Target, ADP-ribosylation factor-like protein 16 from Pteriomorphia (possibly a single domain of it): MYLLLGPTSSGKTLLSKKLKTYDDVEDENIPSTLPTIGTNLVNISLNKKQEITVRELGGSMSPIWPNYLKDCHFLIYVIDMSNRLQVSAACMLFLSILTNPSLKDCQVLVLLNKMDLTTTMSRHEFESLFRWDDILKHSPHQISVKEVSAVSRLGLSEVIEWLLQHSR

Starting design, a 71-residue minibinder: SLREEYEEQVEYMKAMERAAEDLEENAEENPGNTFIKELLKGKEDIVRNHRRLLRKLEREVERDEERAAAQ

The site is a largely helical surface of the target, with a nonpolar stretch along L85, A89, M92, L95 and L98. Beside it lie L129, F130 and I135, the charged R131 and D134, and H138 leading into the S139–H141 loop. The binder covers this surface with helices 1 and 2. All structures and effects on binding described here are computed, not measured.

Replacements are always in the binder, and the residues they contact are the target's. Each trial modifies the incumbent, the best design so far, and is compared with it.

## Trial 1

E8A/A15K/M16L alters helix 1, where E8 grazes target T8 and S9, A15 grazes S62 and L93, and M16 packs against A89 and M92. The variant ranks lower and is dropped. L16 adds S88, but A8 and K15 contribute little, and the binder's Y12 loses its packing on target P7 and T8 and one hydrogen bond to T8. That disturbance may outweigh the added contact.

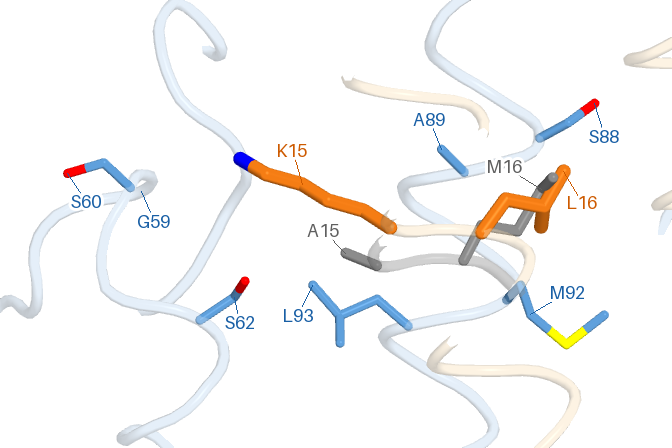
M16L and A15K near target G59, S62, S88, A89, M92 and L93, with old side chains gray, new ones orange and target residues blue. Each close-up shows one of several predicted models, with close polar atoms joined by dashes; the description keeps to bonds found in a majority of the models.

## Trial 2

Y12E/M16F/N49Y spans both helices. Y12 packs on target P7, T8, A89 and L93 and hydrogen-bonds to T8 and G59, M16 rests on A89 and M92, and N49 hydrogen-bonds to S88. The combination ranks higher and becomes the incumbent.

E12 only brushes Q86, so the tyrosine's contacts are dispensable in this combination. F16 keeps A89 and M92, while Y49 spreads over R84, S88, L129 and F130. The binder's D45 also gains a salt bridge to R131. Aromatic rings covering nonpolar surface plausibly explain the gain, though no replacement is isolated.

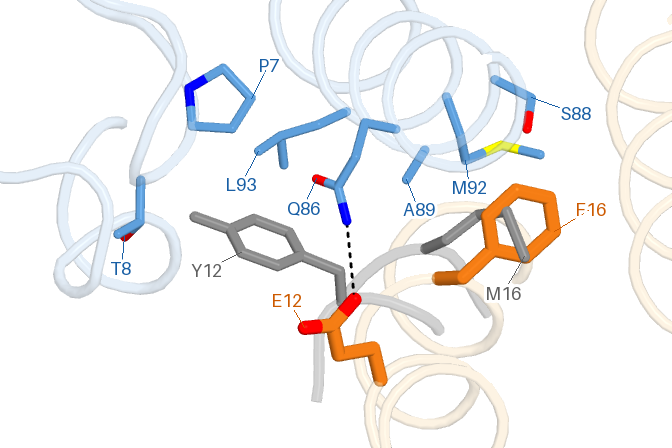
Y12E and M16F with target P7, T8, Q86, S88, A89, M92 and L93.

## Trial 3

In helix 2, K41S/H50W/L53V replaces a lysine lying against the like-charged R131, a histidine that touches L85 and A89 and hydrogen-bonds to S88, and a leucine on R84 and L85. The variant is far less likely to bind, by the model, and is discarded. No reliable pose emerges. Tryptophan may crowd the S88 region, and valine may fall short of L85.

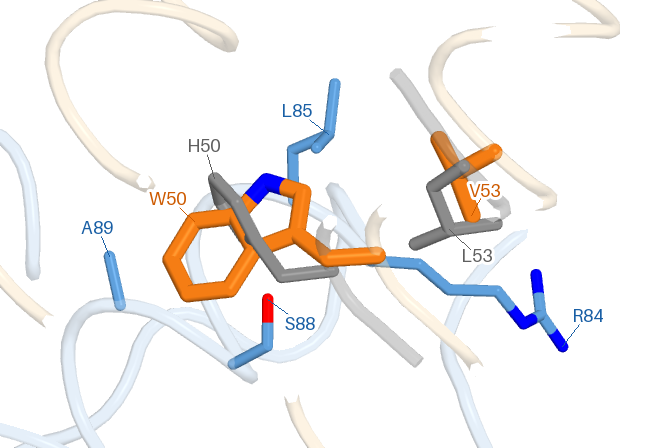
H50W and L53V, laid onto the earlier design's pose, with target R84, L85, S88 and A89.

## Trial 4

A19S/I36L changes a helix 1 alanine that packs on M92 and L93 and a helix 2 isoleucine with no persistent contact. The pair is superior by the score and is carried forward.

S19 only skims M92 and S96, but L36 now reaches T99. Elsewhere in the binder, F16 adds S88, L39 adds T99 and K43 adds L95, while A20, L23 and N26 each give up a contact. Helix 2 may sit more snugly, with leucine's shape and helical preference both possibly contributing.

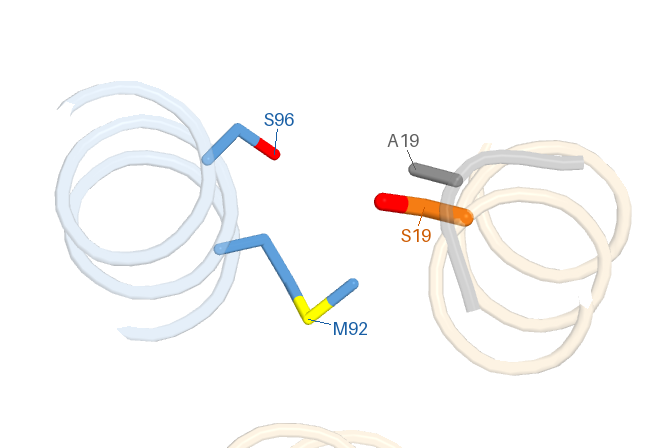
A19S beside target M92 and S96, with the old binder laid onto the new pose.

## Trial 5

E12N/L23H affects two helix 1 residues: E12 grazes A89, and L23 rests on T99. The ranking is essentially unchanged, so the incumbent stays. N12 has no lasting contact and H23 still meets T99, suggesting that these edge positions tolerate polar side chains.

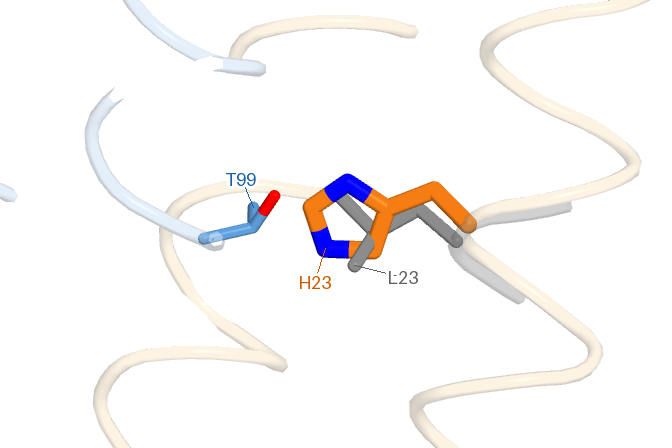
L23H next to target T99.

## Trial 6

E5L/F35A/L53F changes E5, which skims L85, and two helix 2 residues: F35, set against L98, H138, S139 and P140, and L53, on R84 and L85. The set is expected to hurt greatly and is rejected. The complex cannot be placed with confidence. Removing the ring at 35 probably leaves the loop uncovered, although the bulkier F53 could also interfere.

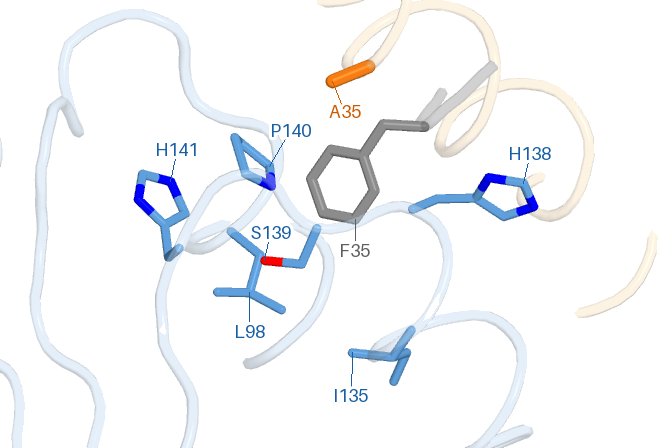
F35A with target L98, I135 and H138–H141.

## Trial 7

Q9Y/F16W/K43I replaces Q9 on L85, F16 on S88, A89 and M92, and K43, which packs on M92 and L95 and hydrogen-bonds to S96. This variant ranks far lower and is not kept.

Y9 gains a hydrogen bond to N83, but W16 loses S88 and I43 retains only M92. Lysine offers a long nonpolar stem and a polar tip, and isoleucine probably cannot serve both roles.

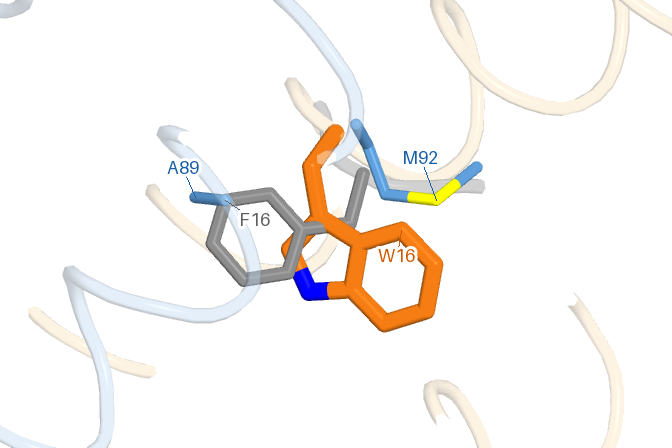
F16W beside target A89 and M92, with the old binder laid onto the new pose.

## Trial 8

F35H/E38D alters the start of helix 2, where F35 covers L98 and H138–P140. E38 forms a salt bridge with R131 and packs on H138, near the like-charged D134. The result is markedly inferior by the score, and the incumbent stands.

H35 holds only P140, and D38 keeps H138 without the salt bridge. The binder's K43 also loses L95 and S96. A smaller, more polar ring and a shorter acid both appear to lose reach.

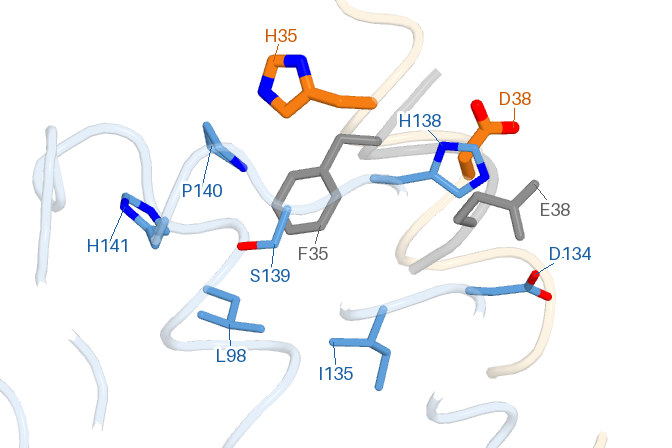
F35H and E38D with target L98, D134, I135 and H138–H141.

## Trial 9

F16E/E38F/D45P replaces the ring over S88, A89 and M92, along with both acids that pair with R131. A large drop in rank follows, and the variant is set aside.

E16 hydrogen-bonds to S88 and the A89 backbone, and F38 packs on D134, I135 and H138. However, both salt bridges disappear, P45 merely grazes L129, and the binder's L39 loses L98, T99 and I135. Proline probably distorts helix 2, and a charge beside M92 may cost more than its hydrogen bonds return.

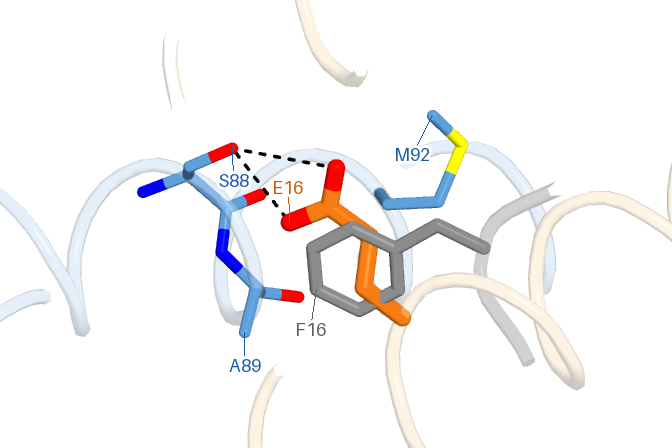
F16E with target S88, A89 and M92.

## Trial 10

E5M/F35Y/L39H involves E5 at the fringe of L85, F35 at the H138–P140 segment, and L39, which packs on L98, T99 and I135. By the model, binding becomes much less likely, so none is retained. No dependable pose is found. Adding polar groups at both 35 and 39 may suit this mostly nonpolar patch poorly.

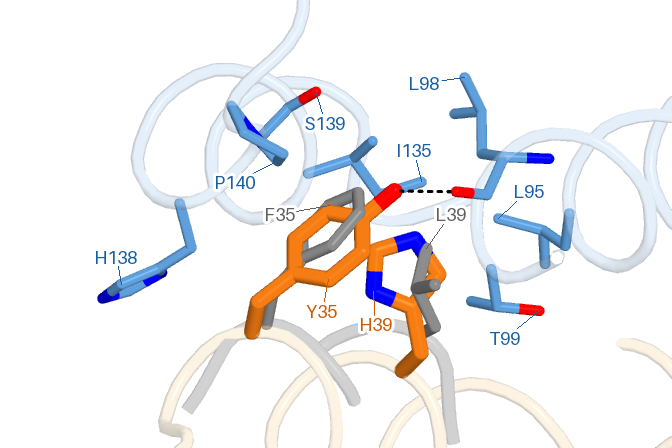
F35Y and L39H with target L95, L98, T99, I135 and H138–P140.

## Trial 11

K43V/Y49E changes K43, on M92, L95 and S96, and Y49, which in the incumbent hydrogen-bonds to R84 and packs on M121 and L129. The pair ranks much lower and is dropped.

V43 keeps only M92 and E49 only L129, with no salt bridge to R84. The binder's I46 also loses C91. Both new side chains are probably too short to bridge the same partners.

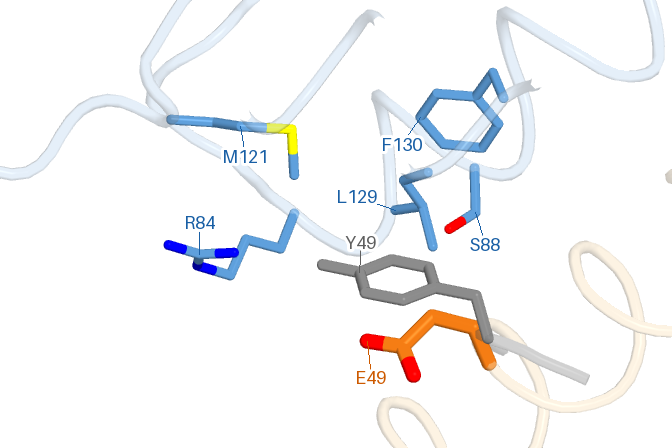
Y49E with target R84, S88, M121, L129 and F130.

## Trial 12

F16H/L39F/K41R acts on F16 over S88, A89 and M92, L39 on L98, T99 and I135, and K41 against R131. These replacements are expected to hurt substantially and are not adopted.

H16 loses S88, and F39 exchanges L98 and I135 for L95, which the binder's I46 no longer touches. R41 preserves the like-charge pairing. The larger ring at 39 may disturb neighboring packing.

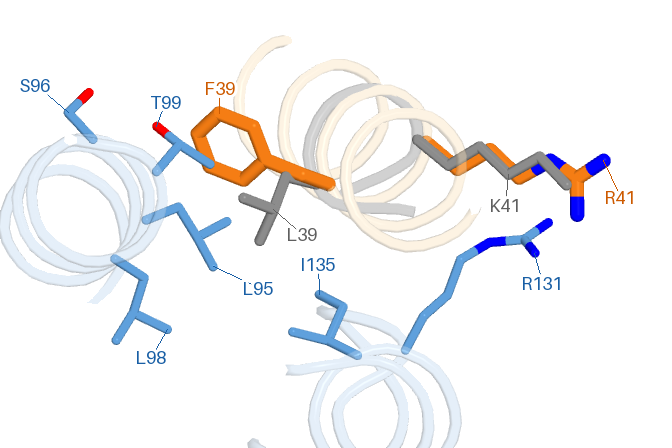
L39F and K41R with target L95, S96, L98, T99, R131 and I135.

## Trial 13

F35Y/L39F enlarges two residues that share L98, with F35 also on H138–P140 and L39 on T99 and I135. The variant is far inferior by the score, leaving the incumbent in place.

F39 adds L95 and S139, but Y35 gives up L98 and S139 while gaining T99, and the binder's K43 loses L95 and S96. The extra bulk seems to displace existing interactions, so a broader footprint for one residue need not improve the whole.

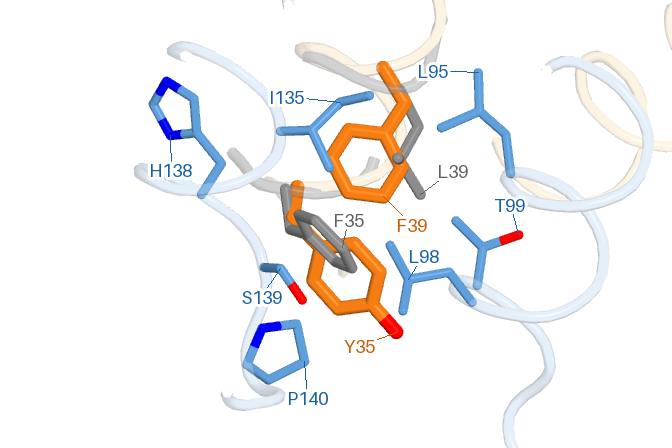
F35Y and L39F with target L95, L98, T99, I135 and H138–P140.

## Trial 14

F16V/D45E shrinks the residue on S88, A89 and M92 and lengthens the acid paired with R131. It ranks well below the incumbent, by a large margin, and is discarded.

V16 loses S88, and E45 touches R131 without a salt bridge. The binder's L39 also loses L98. Keeping the charge at 45 is apparently not enough to keep the pairing, and valine may underfill position 16.

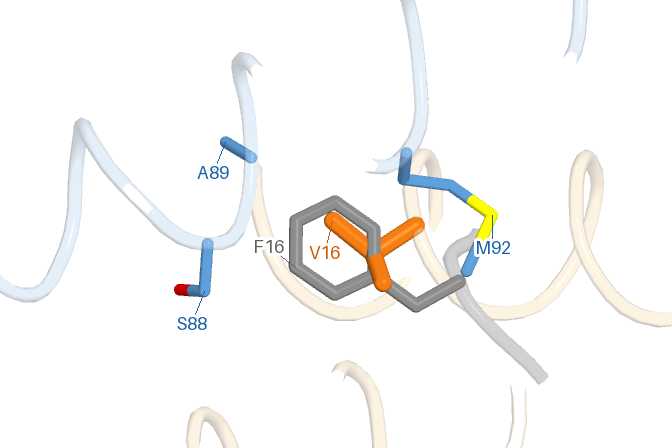
F16V with target S88, A89 and M92.

## Trial 15

E5L/F35V/L57F changes E5 and L57, both in marginal contact with L85, and F35 on L98 and H138–P140. Modelled binding is far less likely, and the variant is rejected. Its placement is uncertain. Valine is nonpolar but probably too small to span the surface that phenylalanine covers.

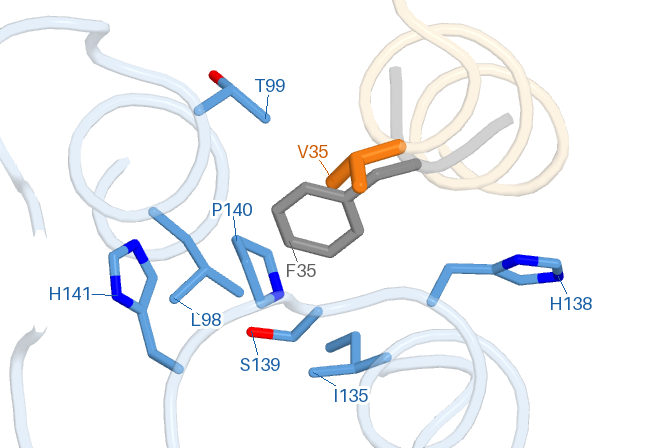
F35V with target L98, T99, I135 and H138–H141.

## Trial 16

K41N/I46F replaces K41 beside R131 and the central I46, which nests among S88, C91, M92, L95 and F130. The pair ranks far lower and is not carried forward. No convincing pose forms. The enclosed space around position 46 may not admit a ring, although a role for N41 cannot be excluded.

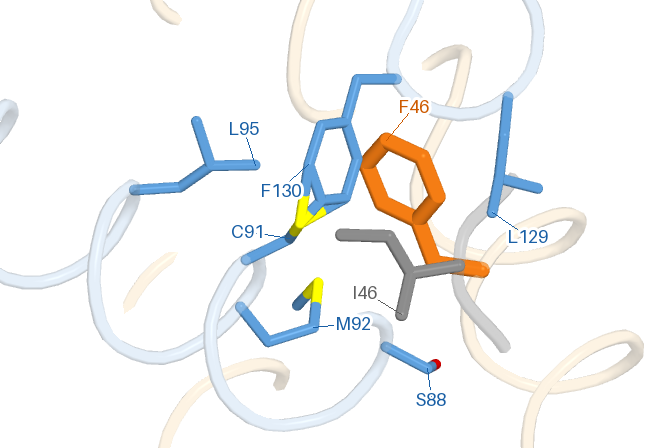
I46F with target S88, C91, M92, L95, L129 and F130.

## Trial 17

F16M/K43W restores the original methionine over S88, A89 and M92 and replaces the lysine on M92, L95 and S96. The expected harm is large, and the incumbent remains.

M16 misses S88, while W43 keeps only M92. The binder's L39 loses L98, and its I46 loses L95. Like isoleucine and valine, tryptophan seems unable to reproduce lysine's slender reach and terminal hydrogen bond.

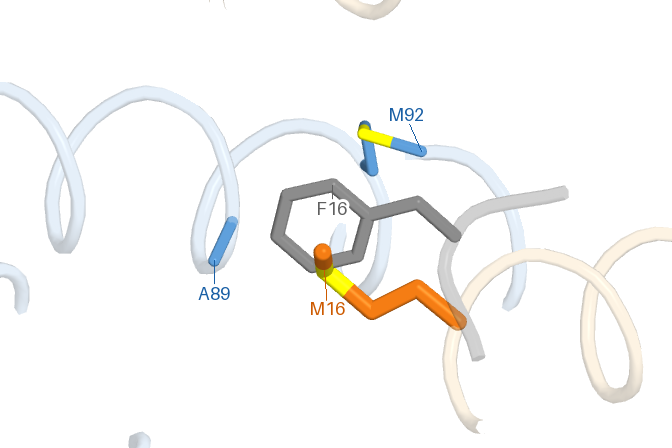
F16M beside target A89 and M92, with the old binder laid onto the new pose.

## Resulting design and site preferences

The best design is that of trial 4, carrying Y12E/M16F/A19S/I36L/N49Y. It ranks far higher than the start and has a confidently predicted interface.

Final sequence: SLREEYEEQVEEMKAFERSAEDLEENAEENPGNTFLKELLKGKEDIVRYHRRLLRKLEREVERDEERAAAQ

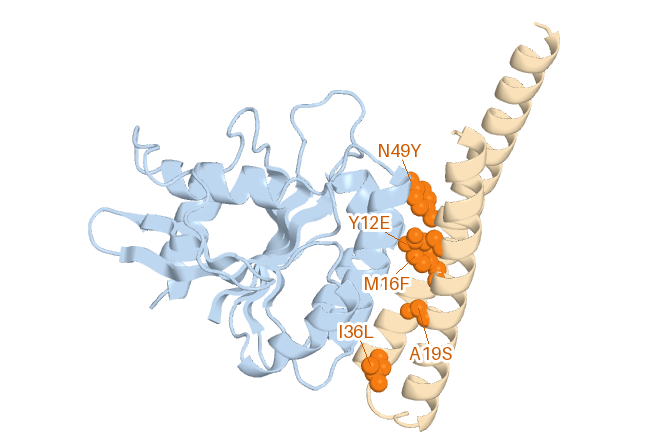
The whole final complex, with the target pale blue, the binder pale orange and side chains that differ from the start as orange spheres.

Because replacements are tested in groups, preferences at single positions are inferences. The predictions favor a closely fitted nonpolar core carried mainly by binder helix 2: phenylalanine at 35 against L98 and H138–P140, leucines at 36 on T99 and at 39 on L98 and I135, and isoleucine at 46 among C91, M92, L95 and F130. Tyrosine at 49 extends this toward R84, M121 and L129, while binder H50 and L53 cover L85. Helix 1 contributes phenylalanine at 16 over S88, A89 and M92, whereas positions 12, 19 and 23 tolerate polar residues.

The favored polar interactions depend on side-chain length: glutamate at 38 and aspartate at 45 pair with R131, and lysine at 43 crosses M92 and L95 to reach S96. The predictions argue against smaller or more polar residues at 16 and 35, extra bulk at 16, 39 or 46, purely hydrophobic or aromatic substitutes at 43, proline within helix 2, and acid swaps that break the salt bridges to R131.